# An antibody Fv at the surface of valyl-tRNA synthetase

The starting design is an antibody Fv set against a largely helical surface of valyl-tRNA synthetase from Actinomycetes, possibly a single domain of the enzyme. All structures are modeled, and every effect on binding is a prediction rather than a measurement.

Target: MSFQAYLDTIEEKTGLTPRQLIEIAQSRGYDDASVKAGVILDWLKADYGLGRGHGMALVHVIKRGPQIDAKHVGTTGSHSDESDVLWLDGKATKPA

Starting design: VH: QVELVQSGAEVKKPGESLKISCKGSGYISDFTFIGWVRQAPGKGLEWMGEINPNWDVIEYSPSFQGQVTISADKSISTAYLQWSSLKASDTAMYYCARYLLFPIAYQYWGQGTLVTVSS VL: DIALTQPASVSGSPGQSITISCTGTSSDILADLLVSWYQQHPGKAPKLMIYEDSKRPSGVSNRFSGSKSGNTASLTISGLQAEDEADYYCSSYDDSDDVYVFGGGTKLTVL

Computed backbone of the complex, before any changes:
Amino acid sequence: MSFQAYLDTIEEKTGLTPRQLIEIAQSRGYDDASVKAGVILDWLKADYGLGRGHGMALVHVIKRGPQIDAKHVGTTGSHSDESDVLWLDGKATKPA
Amino acid sequence: QVELVQSGAEVKKPGESLKISCKGSGYISDFTFIGWVRQAPGKGLEWMGEINPNWDVIEYSPSFQGQVTISADKSISTAYLQWSSLKASDTAMYYCARYLLFPIAYQYWGQGTLVTVSS
Amino acid sequence: DIALTQPASVSGSPGQSITISCTGTSSDILADLLVSWYQQHPGKAPKLMIYEDSKRPSGVSNRFSGSKSGNTASLTISGLQAEDEADYYCSSYDDSDDVYVFGGGTKLTVL
Repeated sequence: MSFQAYLDTIEEKTGLTPRQLIEIAQSRGYDDASVKAGVILDWLKADYGLGRGHGMALVHVIKRGPQIDAKHVGTTGSHSDESDVLWLDGKATKPA
Repeated sequence: QVELVQSGAEVKKPGESLKISCKGSGYISDFTFIGWVRQAPGKGLEWMGEINPNWDVIEYSPSFQGQVTISADKSISTAYLQWSSLKASDTAMYYCARYLLFPIAYQYWGQGTLVTVSS
Repeated sequence: DIALTQPASVSGSPGQSITISCTGTSSDILADLLVSWYQQHPGKAPKLMIYEDSKRPSGVSNRFSGSKSGNTASLTISGLQAEDEADYYCSSYDDSDDVYVFGGGTKLTVL
């Protein structure tokens, strides 16, 4: 499953776009470098029912932004995302 | 090329402490997870827990919570599994395994560390 | 808190196809989760054969295929060979409890 597919599933599960979730995280101060990933993961589990796999996808974009770096994404073989930049503004608005 | 090299076999007595290691090659990414899997003689695979060393995110199987400690030293790409007081029932093969998220599937496995606990 | 049920053993002859099943403990729980399959030869570490229900890692023969229907995942091995004799484990990550779970394992005997 691609990195983008994890973000799309988060939207399906929560009803919020990745951008909306990042903005909420920012309002809580979770983009600060000192905030540990476990704090963010606990918040996502408690408030949105997201498990660690999907939560780590959000932790990455909260901490490092939407740019995909191959050293941070892996499958057997190469990763399958067509773009090096993740789409955060919801599935309905993805470019064609 | 990813390779996981585990510490050597151990023969211990009940009540002794033990820390075994799993050294990985190269870079630790945001999405690296190192898991520990137990296999008692003639039995199946049991997931014990995992750690993301970059973020110090640790998860334990409920069956092993409080019975072992999982840790890592990312500066030397090494994960650890530790007992404070071994029991005879800890006799098993212990594997470390690694995935790089997307997907959650352990592609890389260590060779195993046999732990024998007997009086 | 999921458990995965596999048959204890299956057997087949060289050249045949066999299927190993993996069923979740409550109806439809496995339908929402991704299933992996591992092969383990005696004395060796497990090897990932299938991930995300049906995908093969690089270097795994296309004789191995995975599928999932409802609460049951299946590993099918076609053109059975002697080296396929091994233990096979299904697995899944339980998103609700953040735990990884292995099935009980299936011994494949090639006769």

Numbering is sequential along each chain. Binder residues carry the prefix VH or VL, and unprefixed residues belong to the target.

VH F31 lies against F3, M56, H60, H72 and V73, while its neighbor VH D30 pairs with R64. VH W55 and VH F102 cover nearby nonpolar side chains. VH E50 and VH E59 form salt bridges with R52, and the acidic CDR-L3 reaches K13 and K45. Each step modifies the incumbent, the best design so far.

## The hydrophobic face and its margins

Step 1 combines VH F31L and VH L101N. The phenylalanine spans the patch around M56 and H60, and the original leucine touches G53 and M56. The calculation disfavors the pair. VH L31 only grazes M56 and H72, and VH N101 has no stable contact, suggesting a loss of nonpolar packing.

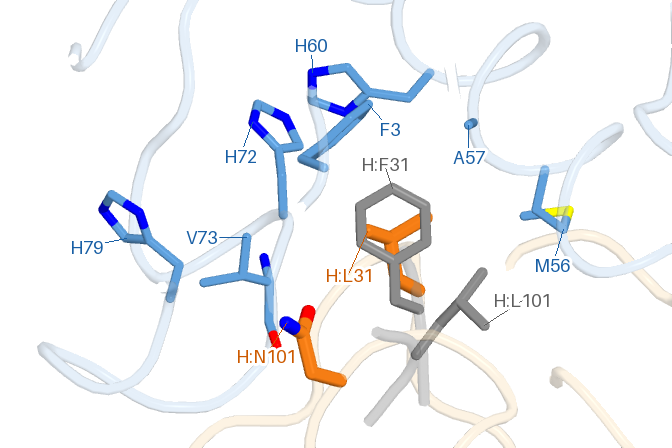
VH F31L and VH L101N near F3, M56, H60 and H72, with old side chains gray, new ones orange and target residues blue. Here and below, any dashes link polar atoms that lie close in one sampled model; some don't hold up in repeat predictions, and the text doesn't count them.

Step 2 makes VH F102L, where the ring meets F3, Y6 and A57, and VL D97S, where the aspartate brushes K45. This variant is disfavored. VH L102 keeps F3 and Y6 but loses A57, VL S97 makes no lasting contact, and VL D98 loses part of its hold on R52. Either replacement could be responsible.

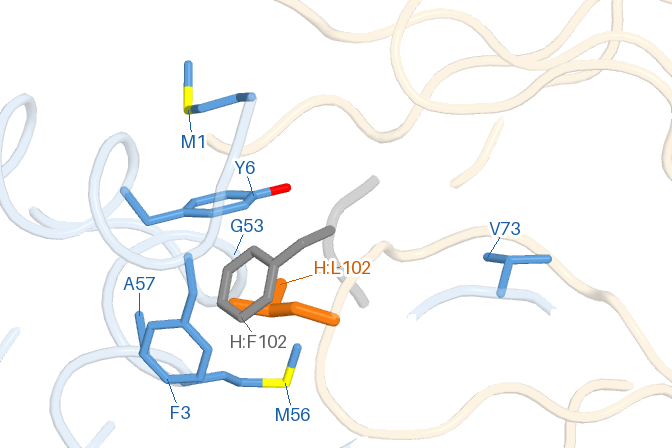
VH F102L beside F3, Y6 and A57.

In step 3, VH Q107S shortens a residue resting on T76, and VL E52W replaces a hydrogen-bond partner of the M1 backbone. The calculation favors the incumbent. The serine leaves T76, the tryptophan touches M1 without that bond, and the salt bridge from VL D95 to K13 disappears. Added bulk apparently does not make up for lost polar contacts.

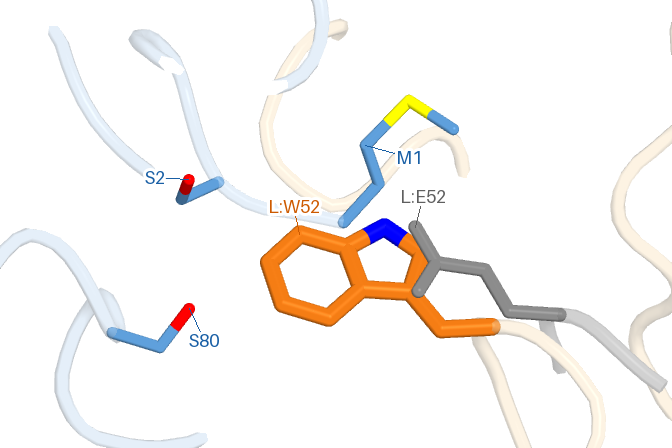
VL E52W near M1, S2 and S80.

Step 4 joins VH L101V, at the contact with G53 and M56, to VL S58D, which replaces a serine with no regular partner. The combination is disfavored. The aspartate hydrogen-bonds to T76 and VH W55 gains contacts, but the valine retains only M56, and the K13 salt bridge and some peripheral packing are lost. These losses may outweigh the gains.

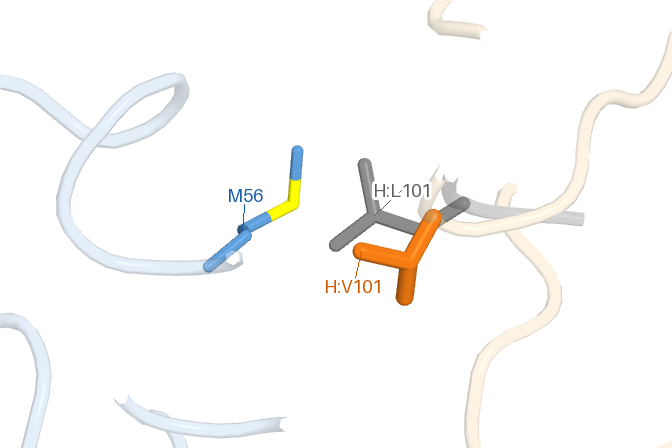
VH L101V beside M56, with the old binder laid onto the new pose.

Step 5 introduces VH W55F and VH L100S. The tryptophan lies on A37, M56 and K63, and the leucine on G74. The calculation is essentially indifferent, so the incumbent stays. VH F55 keeps A37 and M56 and exchanges K63 for V59, while VH S100 skims G74 and T75. A smaller aromatic ring seems adequate here.

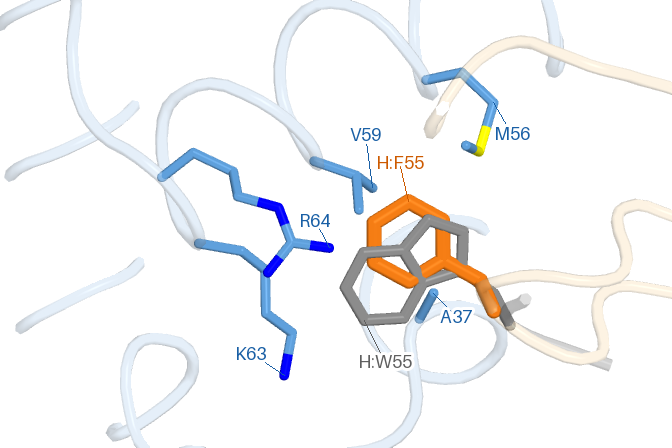
VH W55F among A37, M56, V59 and K63.

## CDR-H1 and the third loops

Step 6 pairs VH D30Q with VH F31I. The aspartate bonds to H60, R64 and H72, beside the ring covering the M56 patch. The result is disfavored by the calculation. The glutamine holds no stable contact and the isoleucine reaches only H72, so lost charge and lost packing may both contribute.

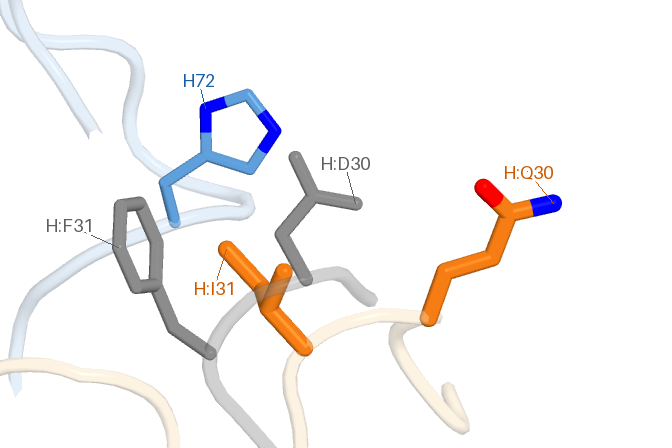
VH D30Q and VH F31I near H72, with the old binder laid onto the new pose.

Step 7 removes the same ring through VH F31S and adds VL Y93E, replacing a tyrosine that rests on R52 and bonds to its backbone. The calculation disfavors these replacements. The serine hydrogen-bonds to the H72 backbone, and the glutamate scarcely reaches G53. One new bond probably cannot compensate for two aromatic surfaces.

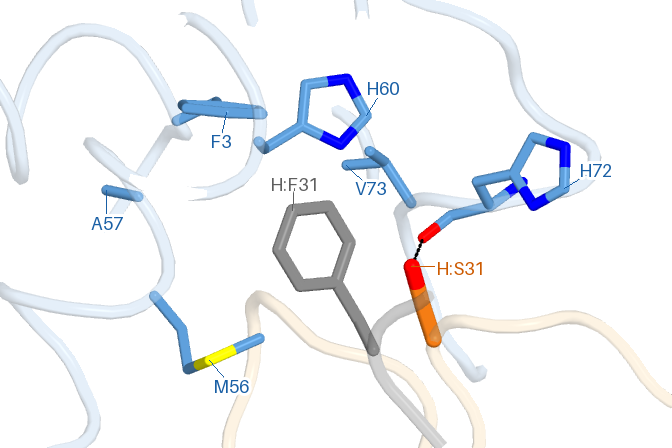
VH F31S facing F3, M56, H60, H72 and V73.

Step 8 makes the single replacement VH I28L, at a position without sustained target contact. It is favored and becomes the incumbent. The leucine also stays off the target, while VH W55 gains R64 and VH L101 loses M56. The contacts do not explain the result, although a subtle change in loop shape is possible.

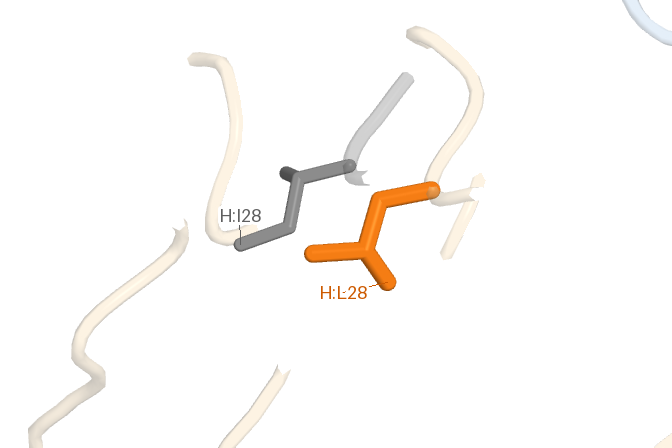
VH I28L, with no target residue close enough to be drawn.

Step 9 brings together VH P103I and VL S96D. The proline lightly touches Y6, and the serine's backbone hydrogen-bonds to K45. The calculation favors the pair, and both are carried forward. VH I103 grazes S78, and VL D96 preserves the backbone bond. VH F102 gains a backbone bond with M1 and packing against V73, and VH I104 now meets M1. A better-seated CDR-H3 or extra negative charge near K13 and K45 could account for the gain, but the two are not separated.

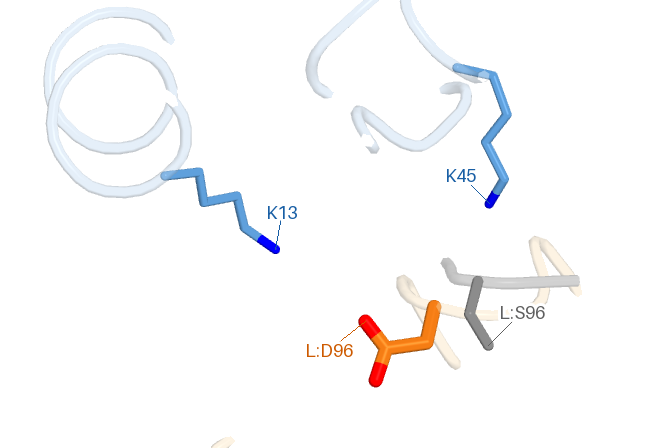
VL S96D near K13 and K45.

## Around R64 and R52

Step 10 tests VH D30T with VL Y93D. In the incumbent, the aspartate bonds to H60, R64 and the H72 backbone, and the tyrosine touches and hydrogen-bonds to R52. The variant is disfavored. VL D93 forms a salt bridge with R52, but VH T30 engages only H72. The new ion pair apparently fails to offset the lost contacts.

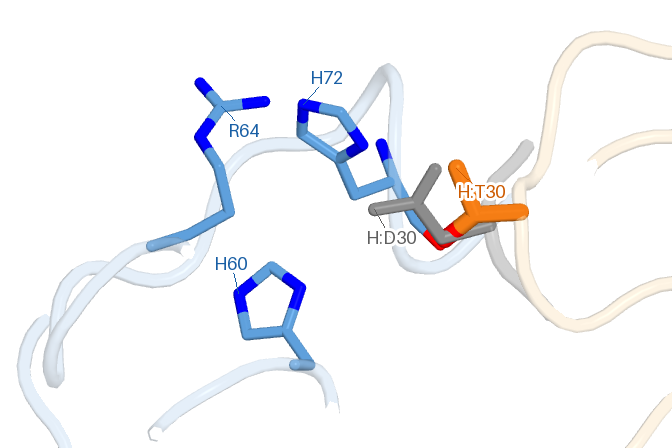
VH D30T beside H60, R64 and H72.

Step 11 changes that same aspartate alone, through VH D30L. The calculation strongly disfavors it. Leucine lies against R64 but makes neither the salt bridge nor the hydrogen bonds to H60 and H72. This isolates the position's importance and suggests that the site calls for a carboxylate, which a nonpolar group of similar size cannot mimic.

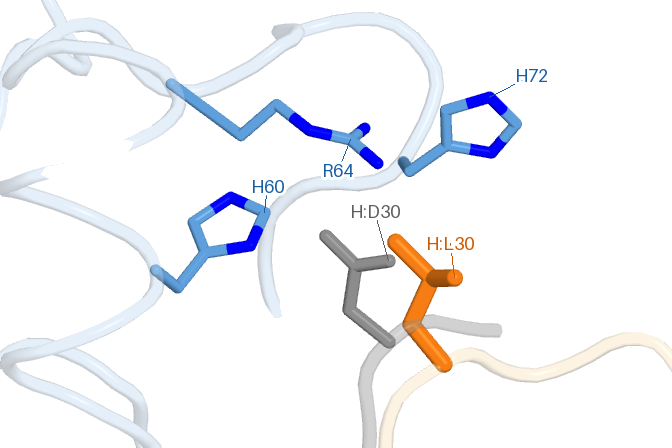
VH D30L facing H60, R64 and H72.

Step 12 combines VH F31I and VL D98Y. The ring now contacts F3, M56, A57, H60 and V73, while the aspartate pairs with K45, lies along G51 and R52, and bonds to the R52 backbone. This pair is heavily disfavored. The isoleucine keeps only V73, and the tyrosine retains the packing without either polar bond. Disrupting two separate patches may explain the size of the effect.

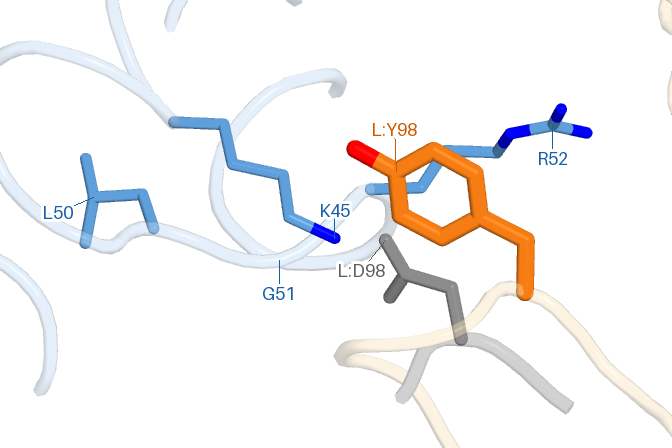
VL D98Y near K45, G51 and R52.

In step 13, VH D30A and VL D98S replace the acidic partners of R64 and K45. The incumbent is favored by a wide margin. The alanine keeps only the backbone bond with H72, and the serine hardly meets G51 and R52. Loss of both salt bridges and the accompanying hydrogen bonds is the likely cause.

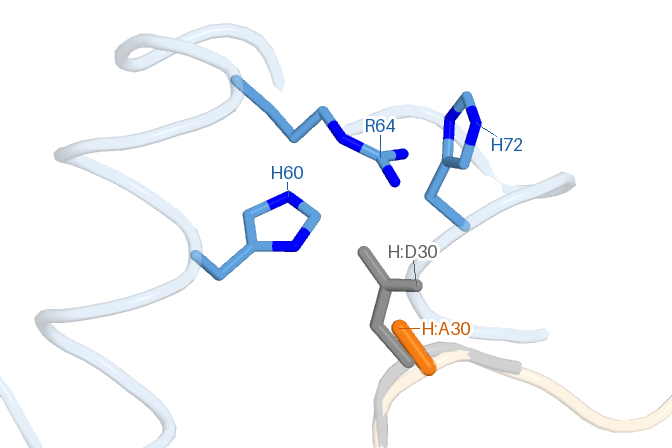
VH D30A near H60, R64 and H72.

## The aromatic residues around M56

Step 14 applies VH F31L to the ring between F3 and H60, and VH W55Y to the one on A37, M56, K63 and R64. The calculation disfavors the combination. VH Y55 hydrogen-bonds to H60 while VH D30 loses its own bond there, and VH L31 gives up F3, M56 and A57. Reduced coverage by the leucine would fit the earlier steps, though the tyrosine may contribute.

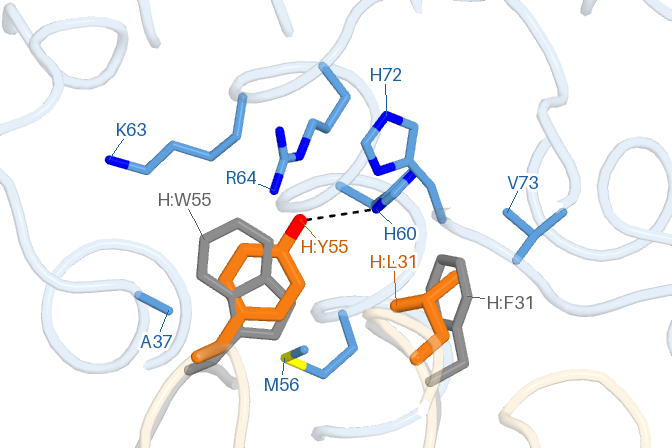
VH F31L and VH W55Y among A37, M56, H60, K63 and V73.

Step 15 makes VH F33Y, where the ring rests on R52 and M56, and VH L100E, where the leucine just reaches S78. The pair is favored and becomes the incumbent. The tyrosine touches R52 and M56 only lightly, the glutamate has no persistent partner, and VL Y93 stops packing against R52. These contacts do not account for the gain; more polar side chains may simply suit these positions.

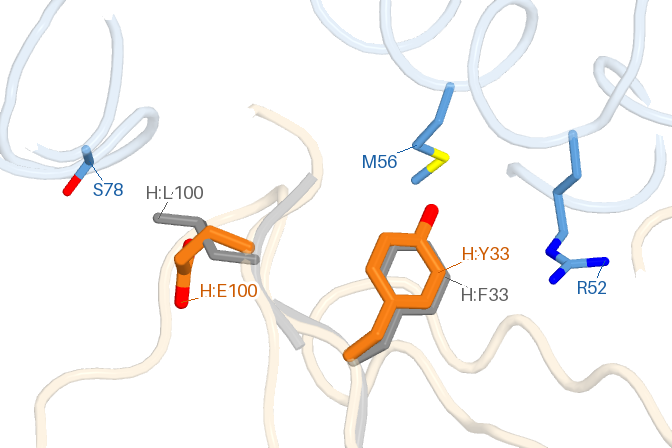
VH F33Y and VH L100E with R52, M56 and S78.

## The interface as a whole

The design from step 15 is the best overall and is strongly favored over the start, with a confidently predicted interface. It carries VH I28L, VH F33Y, VH L100E, VH P103I and VL S96D.

Final design: VH: QVELVQSGAEVKKPGESLKISCKGSGYLSDFTYIGWVRQAPGKGLEWMGEINPNWDVIEYSPSFQGQVTISADKSISTAYLQWSSLKASDTAMYYCARYELFIIAYQYWGQGTLVTVSS VL: DIALTQPASVSGSPGQSITISCTGTSSDILADLLVSWYQQHPGKAPKLMIYEDSKRPSGVSNRFSGSKSGNTASLTISGLQAEDEADYYCSSYDDDDDVYVFGGGTKLTVL

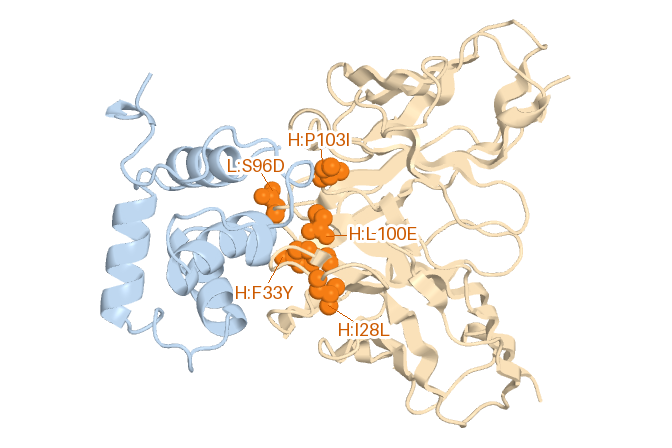
The final complex, with the target pale blue, the binder pale orange and side chains that differ from the start as orange spheres.

The predictions favor an aromatic center flanked by acidic residues. The clearest case is aspartate at VH 30, facing H60 and R64. Phenylalanine appears preferred at VH 31, over F3, M56 and V73, and at VH 102, against F3 and Y6. So do leucine at VH 101 and aspartate at VL 98 opposite K45, although these four positions are tested only in paired replacements. VH 55 seems to accept tryptophan or phenylalanine, while VH E59 and VL D95 retain salt bridges to R52 and K13.

Designs that shrink the rings at VH 31 or VH 102, or remove the charge at VH 30 or VL 98, are consistently disfavored. The gains in predicted binding come from keeping those residues and adjusting neighboring positions, where the new side chains make little direct contact with the target.